Target, a bacterial lipoyl-binding domain-containing protein: MFRVPGNPQIYFNENDCWAYVIGNRARIGVTDFVQQNLSDILYFTPPEIGAEIDQFGEVGEIESSKSVFELISPVTGKVISVNKTLEQKPELINENPYESGWVAEIELTDFESDKELLIGFDKYFEIIKKKVEDLNG

Starting binder, a nanobody numbered sequentially along its chain: QVQLVESGGGLVQPGRSLRLSCAASGYTISGHLMAWYRQAPGKQRELVASIITPEFTEYADSVKGRFTISRDNGKNTVYLQMNSLKPEDTAVYYCNVVVKNYWGQGTQVTVSS

Backbone model:
């Protein structure tokens, strides 16, 4: 038996959340832009493991010194795990938002449809560059 | 105080290689979106390459297949490996922390016979 490894892909929604997709699973989190604007993150409320989430449904919540941010899922599926480290170290979302700062893992159930409403890295880079210029400008 | 210091530029012949480094201090770059830009005399600054994670990088069409962006988080440093250099690659190269809009002072690359 032979198998070709999955080709990993990263996607973004307009709510500044990312999905790192391999096969039928995805990890999700918030972008660098979110953690920068929230400042120090103090608390993460994870979704329930086993919860069924629609694309653009709420999948947890982070609280910072400045405000509360609802994480809006880029993908449809079932929550199969959460990042337990964030209970003790929510600042990982500030320090490493795209890697160790992941928040939940989703078993995908409708990704081909979801994908049509998601943004790839190249388009996201242009969006974030413009948002950063507008804040400084 | 955040500083980004580019190095590794120089004068090289067409077809040669250079490796640029961007060392950051006062800011930990691990896990953050980083980019290399360049600016030739009389031209606007243009994106060359960007990196989110080692698996997710993007390049300007003019450098695809010749340039590679990478990072060493232990050294708090971003690299740009530039192979098969052309005179059109002549520019000042800048490192950028995209979200913070932090820029280095730049390093000159000149490709000339």
């Amino acid at each position: 038996m032979f198998r070709v490894p999955g080709n990993p892909q990263i996607y973004f929604n307009e709510n500044d959340c990312w999905a790192y997709v391999i096969g039928n699973r995805a990890r999700i989190g918030v972008t660098d832009f979110v953690q920068q604007n929230l400042s120090d993150i103090l608390y993460f409320t994870p979704p329930e493991i086993g919860a069924e989430i629609d694309q653009f449904g709420e999948v947890g919540e982070i609280e910072s010194s400045k405000s509360v941010f609802e994480l809006i899922s880029p993908v449809t599926g079932k929550v199969i795990s959460v990042n337990k480290t964030l209970e003790q170290k929510p600042e990982l979302i500030n320090e490493n938002p795209y890697e160790s700062g992941w928040v939940a893992e989703i078993e995908l159930t409708d990704f081909e449809s979801d994908k049509e409403l998601l943004i790839g890295f190249d388009k996201y880079f242009e969006i974030i560059k413009k948002k950063v210029e507008d804040l400084n400008g | 105080q955040v500083q980004l210091v580019e190095s590794g530029g120089g004068l090289v012949q067409p077809g040669r290689s250079l490796r640029l480094s961007c060392a950051a201090s006062g800011y930990t770059i691990s896990g953050h979106l980083m980019a290399w830009y360049r600016q030739a005399p009389g031209k606007q600054r243009e994106l060359v390459a960007s990196i989110i994670t080692p698996e997710f990088t993007e390049y300007a069409d003019s450098v695809k297949g010749r340039f590679t962006i990478s990072r060493d988080n232990g050294k708090n440093t971003v690299y740009l490996q530039m192979n098969s250099l052309k005179p059109e690659d002549t520019a000042v190269y800048y490192c950028n922390v995209v979200v913070k809009n932090y820029w280095g002072q730049g390093t000159q690359v000149t490709v000339s016979s």

The site combined the target's aromatic Tyr98, Phe121 and Phe125 with its polar Asp32, Gln35, Gln36 and Glu95. The binder's CDR1 and CDR3 met around target Asp32, while CDR2 reached toward target Ile10 and Tyr20. All structures and outcomes were computed, with nothing measured in a laboratory.

## Trial 1

Carrying H32Y+S50T, the binder formed a stronger predicted interaction than the starting design and became the incumbent. In CDR1, His32 had hydrogen-bonded to target Asp32 and the Glu95 backbone; the longer Tyr32 bonded to target Gln35 instead. In CDR2, Thr50 kept serine's contact with target Phe125.

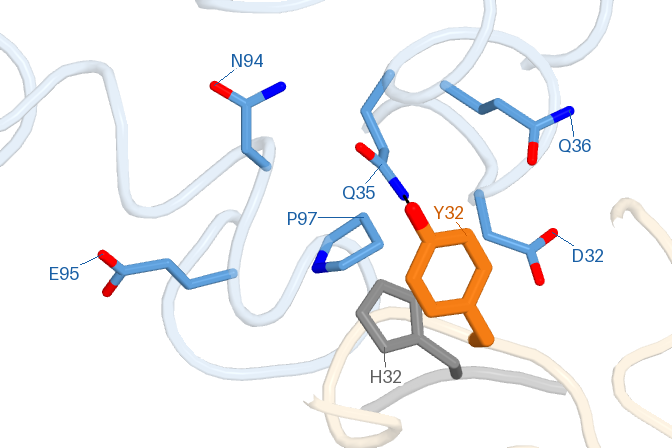
H32Y near target Asp32, Gln35 and Glu95, with the old side chain gray, the new one orange and target residues blue. The close-ups each come from a single predicted structure, whose polar contacts are dashed; the text counts only contacts that most of the models share.

## Trial 2

The L33I+T53L+E58S variant was a stronger predicted binder and replaced the incumbent. Binder Ile33 kept its backbone bond to target Asp32 and spread its packing from Phe125 to Asp32, Tyr98 and Phe121. Binder Leu53 added contacts with target Tyr20 and Tyr98. Binder Ser58 traded packing against target Phe121 for a hydrogen bond to Asp122. Better nonpolar coverage and removing an acid near an acid may both have helped.

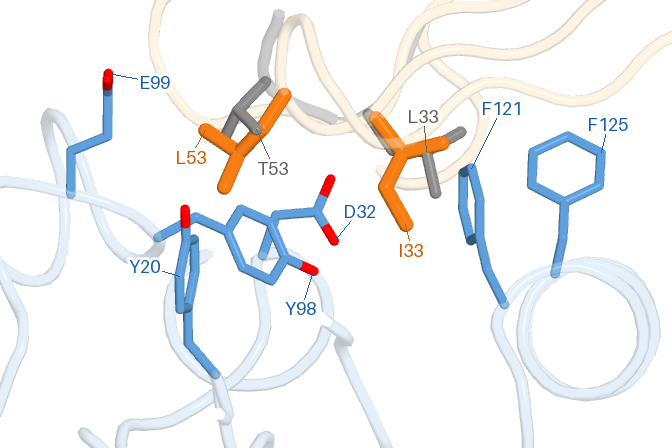
L33I and T53L among target Tyr20, Asp32, Tyr98, Phe121 and Phe125.

## Trial 3

Predicted affinity after G31L+I33V+I52W+S58Y fell far below the incumbent's, and no reliable pose emerged. Binder Gly31 had skimmed the target's Asn96–Tyr98 loop, and binder Ile52 had nestled against target Phe12, Tyr98 and Phe121. Crowding was plausible, since three side chains grew, but no single cause was isolated.

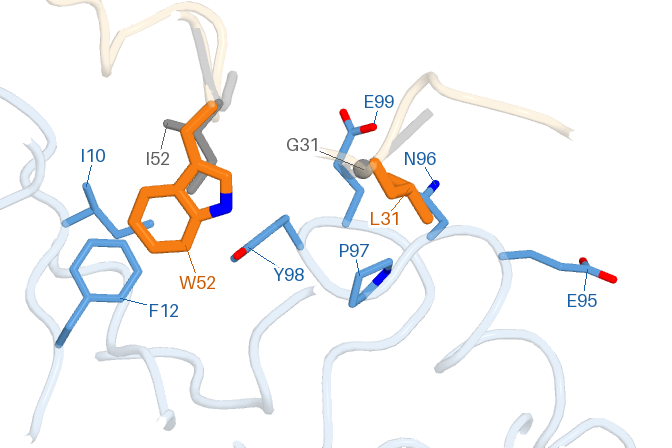
I52W and G31L laid onto the incumbent's pose, near target Phe12, Asn96 and Tyr98.

## Trial 4

The prediction placed I51N+F56N far below the incumbent, without a dependable pose. Binder Phe56 had covered target Pro8, Gln9, Ile10 and Tyr20, a mostly nonpolar patch ill suited to asparagine. Binder Ile51 had hardly met the target, so its replacement may instead have disturbed the nanobody's own packing.

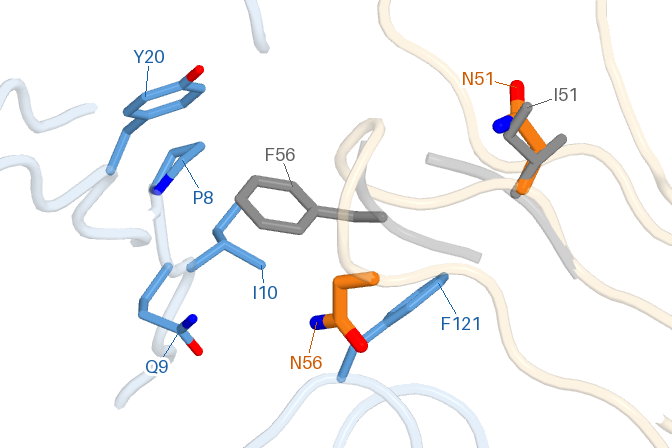
F56N and I51N laid onto the incumbent's pose, near target Pro8, Ile10, Tyr20 and Phe121.

## Trial 5

The modelled effect of Y32H was a large drop in target engagement relative to the incumbent. Histidine regained its bonds to target Asp32 and the Glu95 backbone but forfeited tyrosine's bonds to target Gln35 and Gln36. This lone reversion supported tyrosine at binder position 32, probably for its reach to the glutamines.

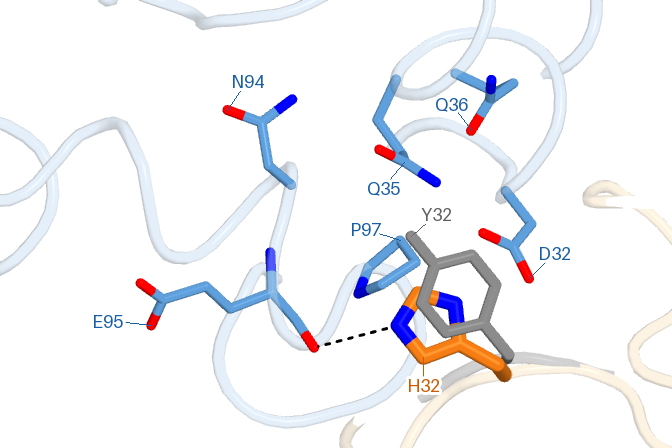
Y32H near target Asp32, Gln35, Gln36 and Glu95.

## Trial 6

G31L+V99N was expected to bind far worse than the incumbent, and its placement was uncertain. In CDR3, Val99 had rested against target Asp32, Phe33 and Gln36. Losing that packing might have mattered, as might leucine's bulk at binder position 31, which this variant shared with trial 3.

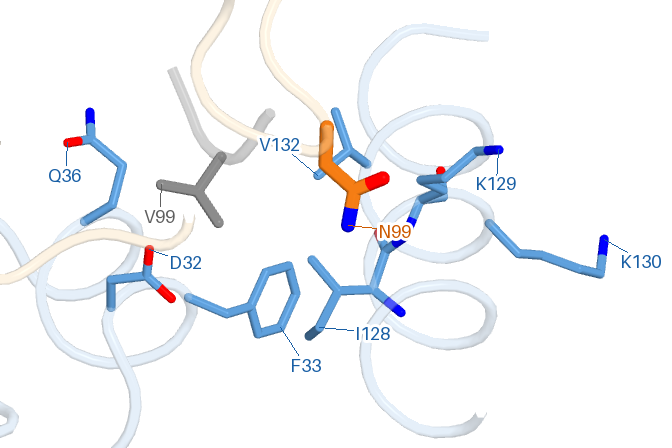
V99N laid onto the incumbent's pose, near target Asp32, Phe33 and Gln36.

## Trial 7

Carrying I33F, the binder made a weaker predicted interaction than the incumbent. The ring reached target Phe12, Tyr124 and Ile128 but no longer packed against Asp32 or Tyr98. Binder Ile52 lost target Phe12 and Tyr98, and binder Tyr32 lost its bond to target Gln36. The added bulk apparently came at its neighbours' expense.

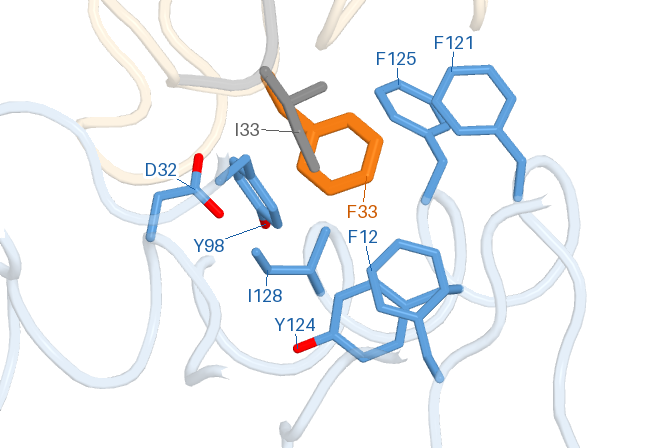
I33F among target Phe12, Tyr98, Phe121, Tyr124, Phe125 and Ile128.

## Trial 8

The K100L variant was a stronger binder in the model and became the incumbent. This CDR3 position lost its hydrogen bond to target Gln36 but still packed against it. The contacts did not explain the gain, though leucine may be cheaper to bury than a charged, flexible lysine.

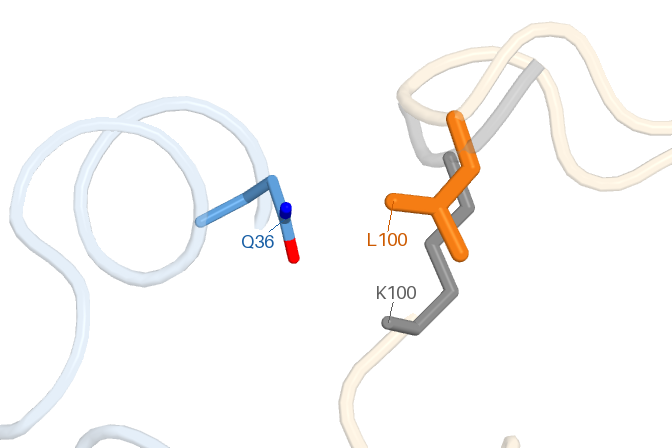
K100L beside target Gln36.

## Trial 9

Computed affinity increased with Y27F+F56I+T57N+V99S, and all four mutations were carried forward. Binder Ser99 hydrogen-bonded to target Asp32 and the Phe33 backbone, where valine had only packed. Binder Ile56 kept target Ile10 and Tyr20, exchanging Pro8 and Gln9 for Phe121. Binder Phe27 gave up tyrosine's bond to target Gln36, and binder Asn57 stayed peripheral. Serine's new bonds were a plausible contributor, never tested alone.

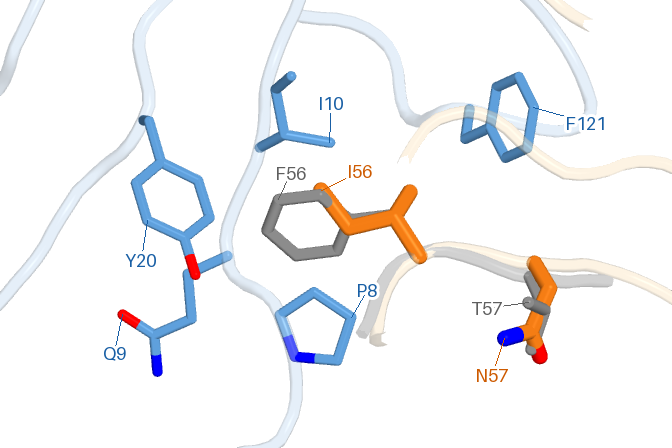
F56I and T57N near target Ile10, Tyr20 and Phe121.

## Trial 10

G31I+I52L+S58L+S99K ranked far below the incumbent, with no trustworthy pose predicted. Binder Gly31 had by then formed backbone bonds to target Gln35 and Glu95, a close approach that isoleucine could obstruct. The mutations also removed both binder serines' bonding hydroxyls and reshaped the side chain facing target Tyr98 and Phe121.

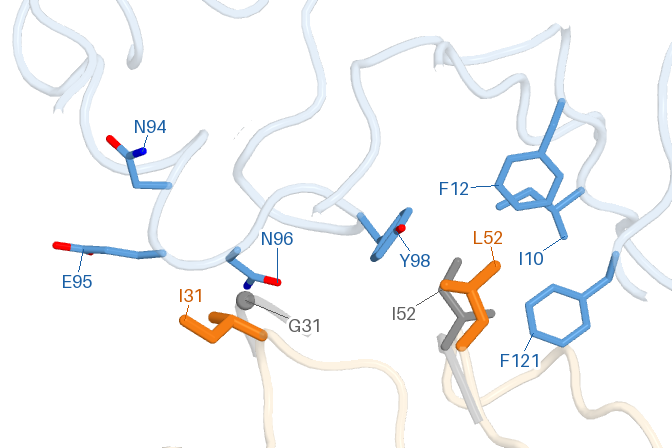
G31I and I52L near target Glu95, Tyr98 and Phe121.

## Trial 11

S30G+I33F sharply reduced predicted engagement relative to the incumbent. Binder Phe33 packed as in trial 7, while Gly30 lost serine's bond to the target's Glu95 backbone. Binder Gly31 also lost both backbone bonds, suggesting that CDR1 had loosened. Because the incumbent had changed since trial 7, the steeper fall could not be assigned to S30G alone.

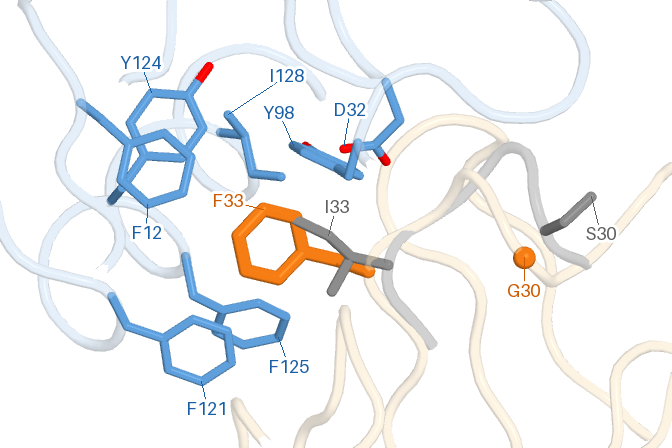
I33F and S30G, with target Phe12, Tyr98, Phe121 and Phe125.

## Trial 12

S30D+I33K was predicted to bind much worse than the incumbent and found no convincing pose. Binder Lys33 would have put a charge among the target's aromatic rings, while binder Asp30 would have faced the acidic surroundings of target Glu95. Either could have been costly.

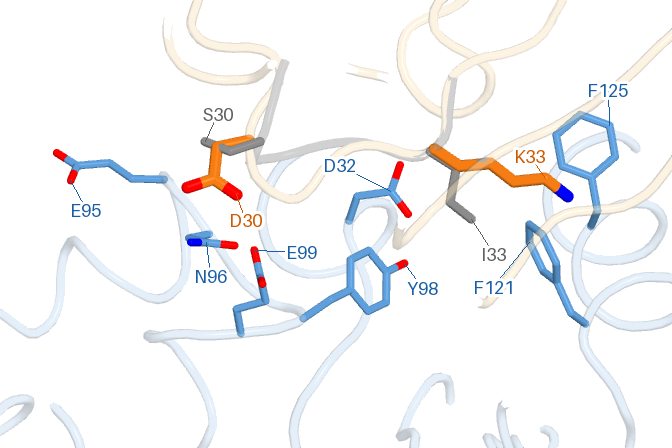
I33K and S30D laid onto the incumbent's pose, near target Glu95, Tyr98, Phe121 and Phe125.

## Trial 13

Carrying G31S+N57I+S58D, the binder formed a far weaker modelled interaction than the incumbent. Binder Ser31 still bonded to target Gln35 and Glu95 and added Asn94, while binder Ile57 made no lasting contact. Binder Asp58 found target Phe121 and the Phe2 backbone, but replaced the bond to Asp122 with a close like charge. Repulsion was a likely contributor.

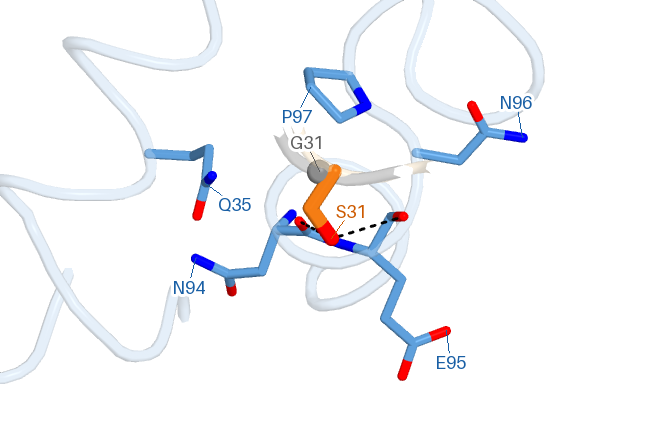
G31S near target Gln35, Asn94 and Glu95.

## Trial 14

The I33Q+T50P+L53R+S58L variant was a far weaker predicted binder than the incumbent, with its pose unresolved. Binder Gln33 brought polarity to the aromatic patch, Pro50 may have distorted its strand, and Leu58 could not bond to target Asp122. Any attraction between binder Arg53 and target Glu99 did not rescue the combination.

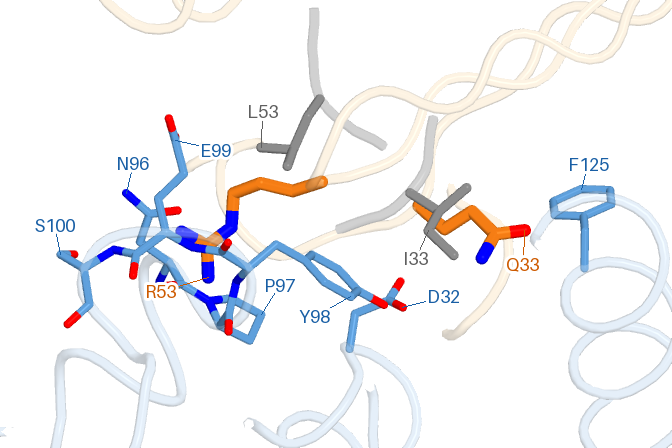
I33Q and L53R laid onto the incumbent's pose, near target Tyr98, Glu99 and Phe125.

## Trial 15

Predicted affinity decreased from the incumbent's after S30K. Lysine still touched target Asn96 but lost the bond to the Glu95 backbone and formed no salt bridge. A short hydroxyl side chain seemed to suit this spot better than a long positive one.

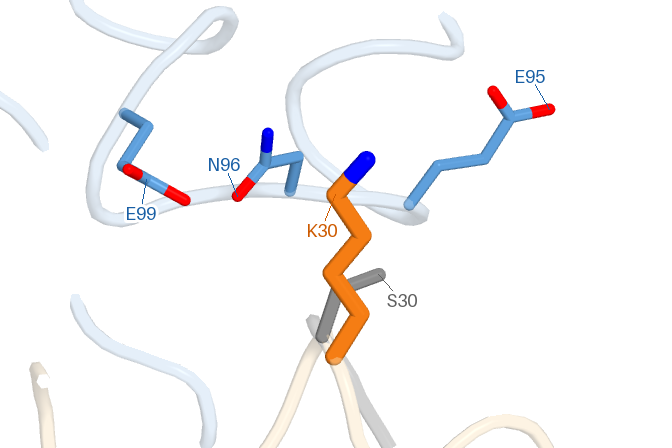
S30K near target Glu95, Asn96 and Glu99.

## Final design

The best design came from trial 9 and carried Y27F+H32Y+L33I+S50T+T53L+F56I+T57N+E58S+V99S+K100L. It had a confidently modelled interface and was predicted to bind far better than the start.

Final sequence: QVQLVESGGGLVQPGRSLRLSCAASGFTISGYIMAWYRQAPGKQRELVATIILPEINSYADSVKGRFTISRDNGKNTVYLQMNSLKPEDTAVYYCNVVSLNYWGQGTQVTVSS

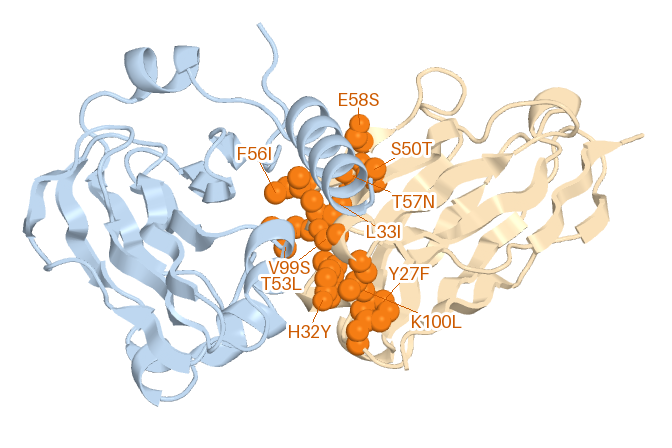
The whole final complex, with the target pale blue, the binder pale orange and side chains that differ from the start as orange spheres.

The predictions favored moderately sized binder side chains over the target's aromatic surface: Ile33, Thr50 and Ile52 around target Phe121, binder Val98 against target Phe125, and binder Ile56 over target Ile10 and Tyr20. At the polar edges, they favored binder Ser30 and Gly31 against the target's Glu95 backbone, binder Tyr32 and Leu100 beside target Gln36, and binder Ser58 and Ser99 bonding to target Asp122 and Asp32, respectively.

Single mutations supported Ser30, Tyr32, Ile33 and Leu100 most directly, and argued against Lys30, His32, Phe33 and Lys100. Combined mutations suggested, less firmly, avoiding bulk at binder position 31, polar side chains at 33 or 56, and an acid at 58.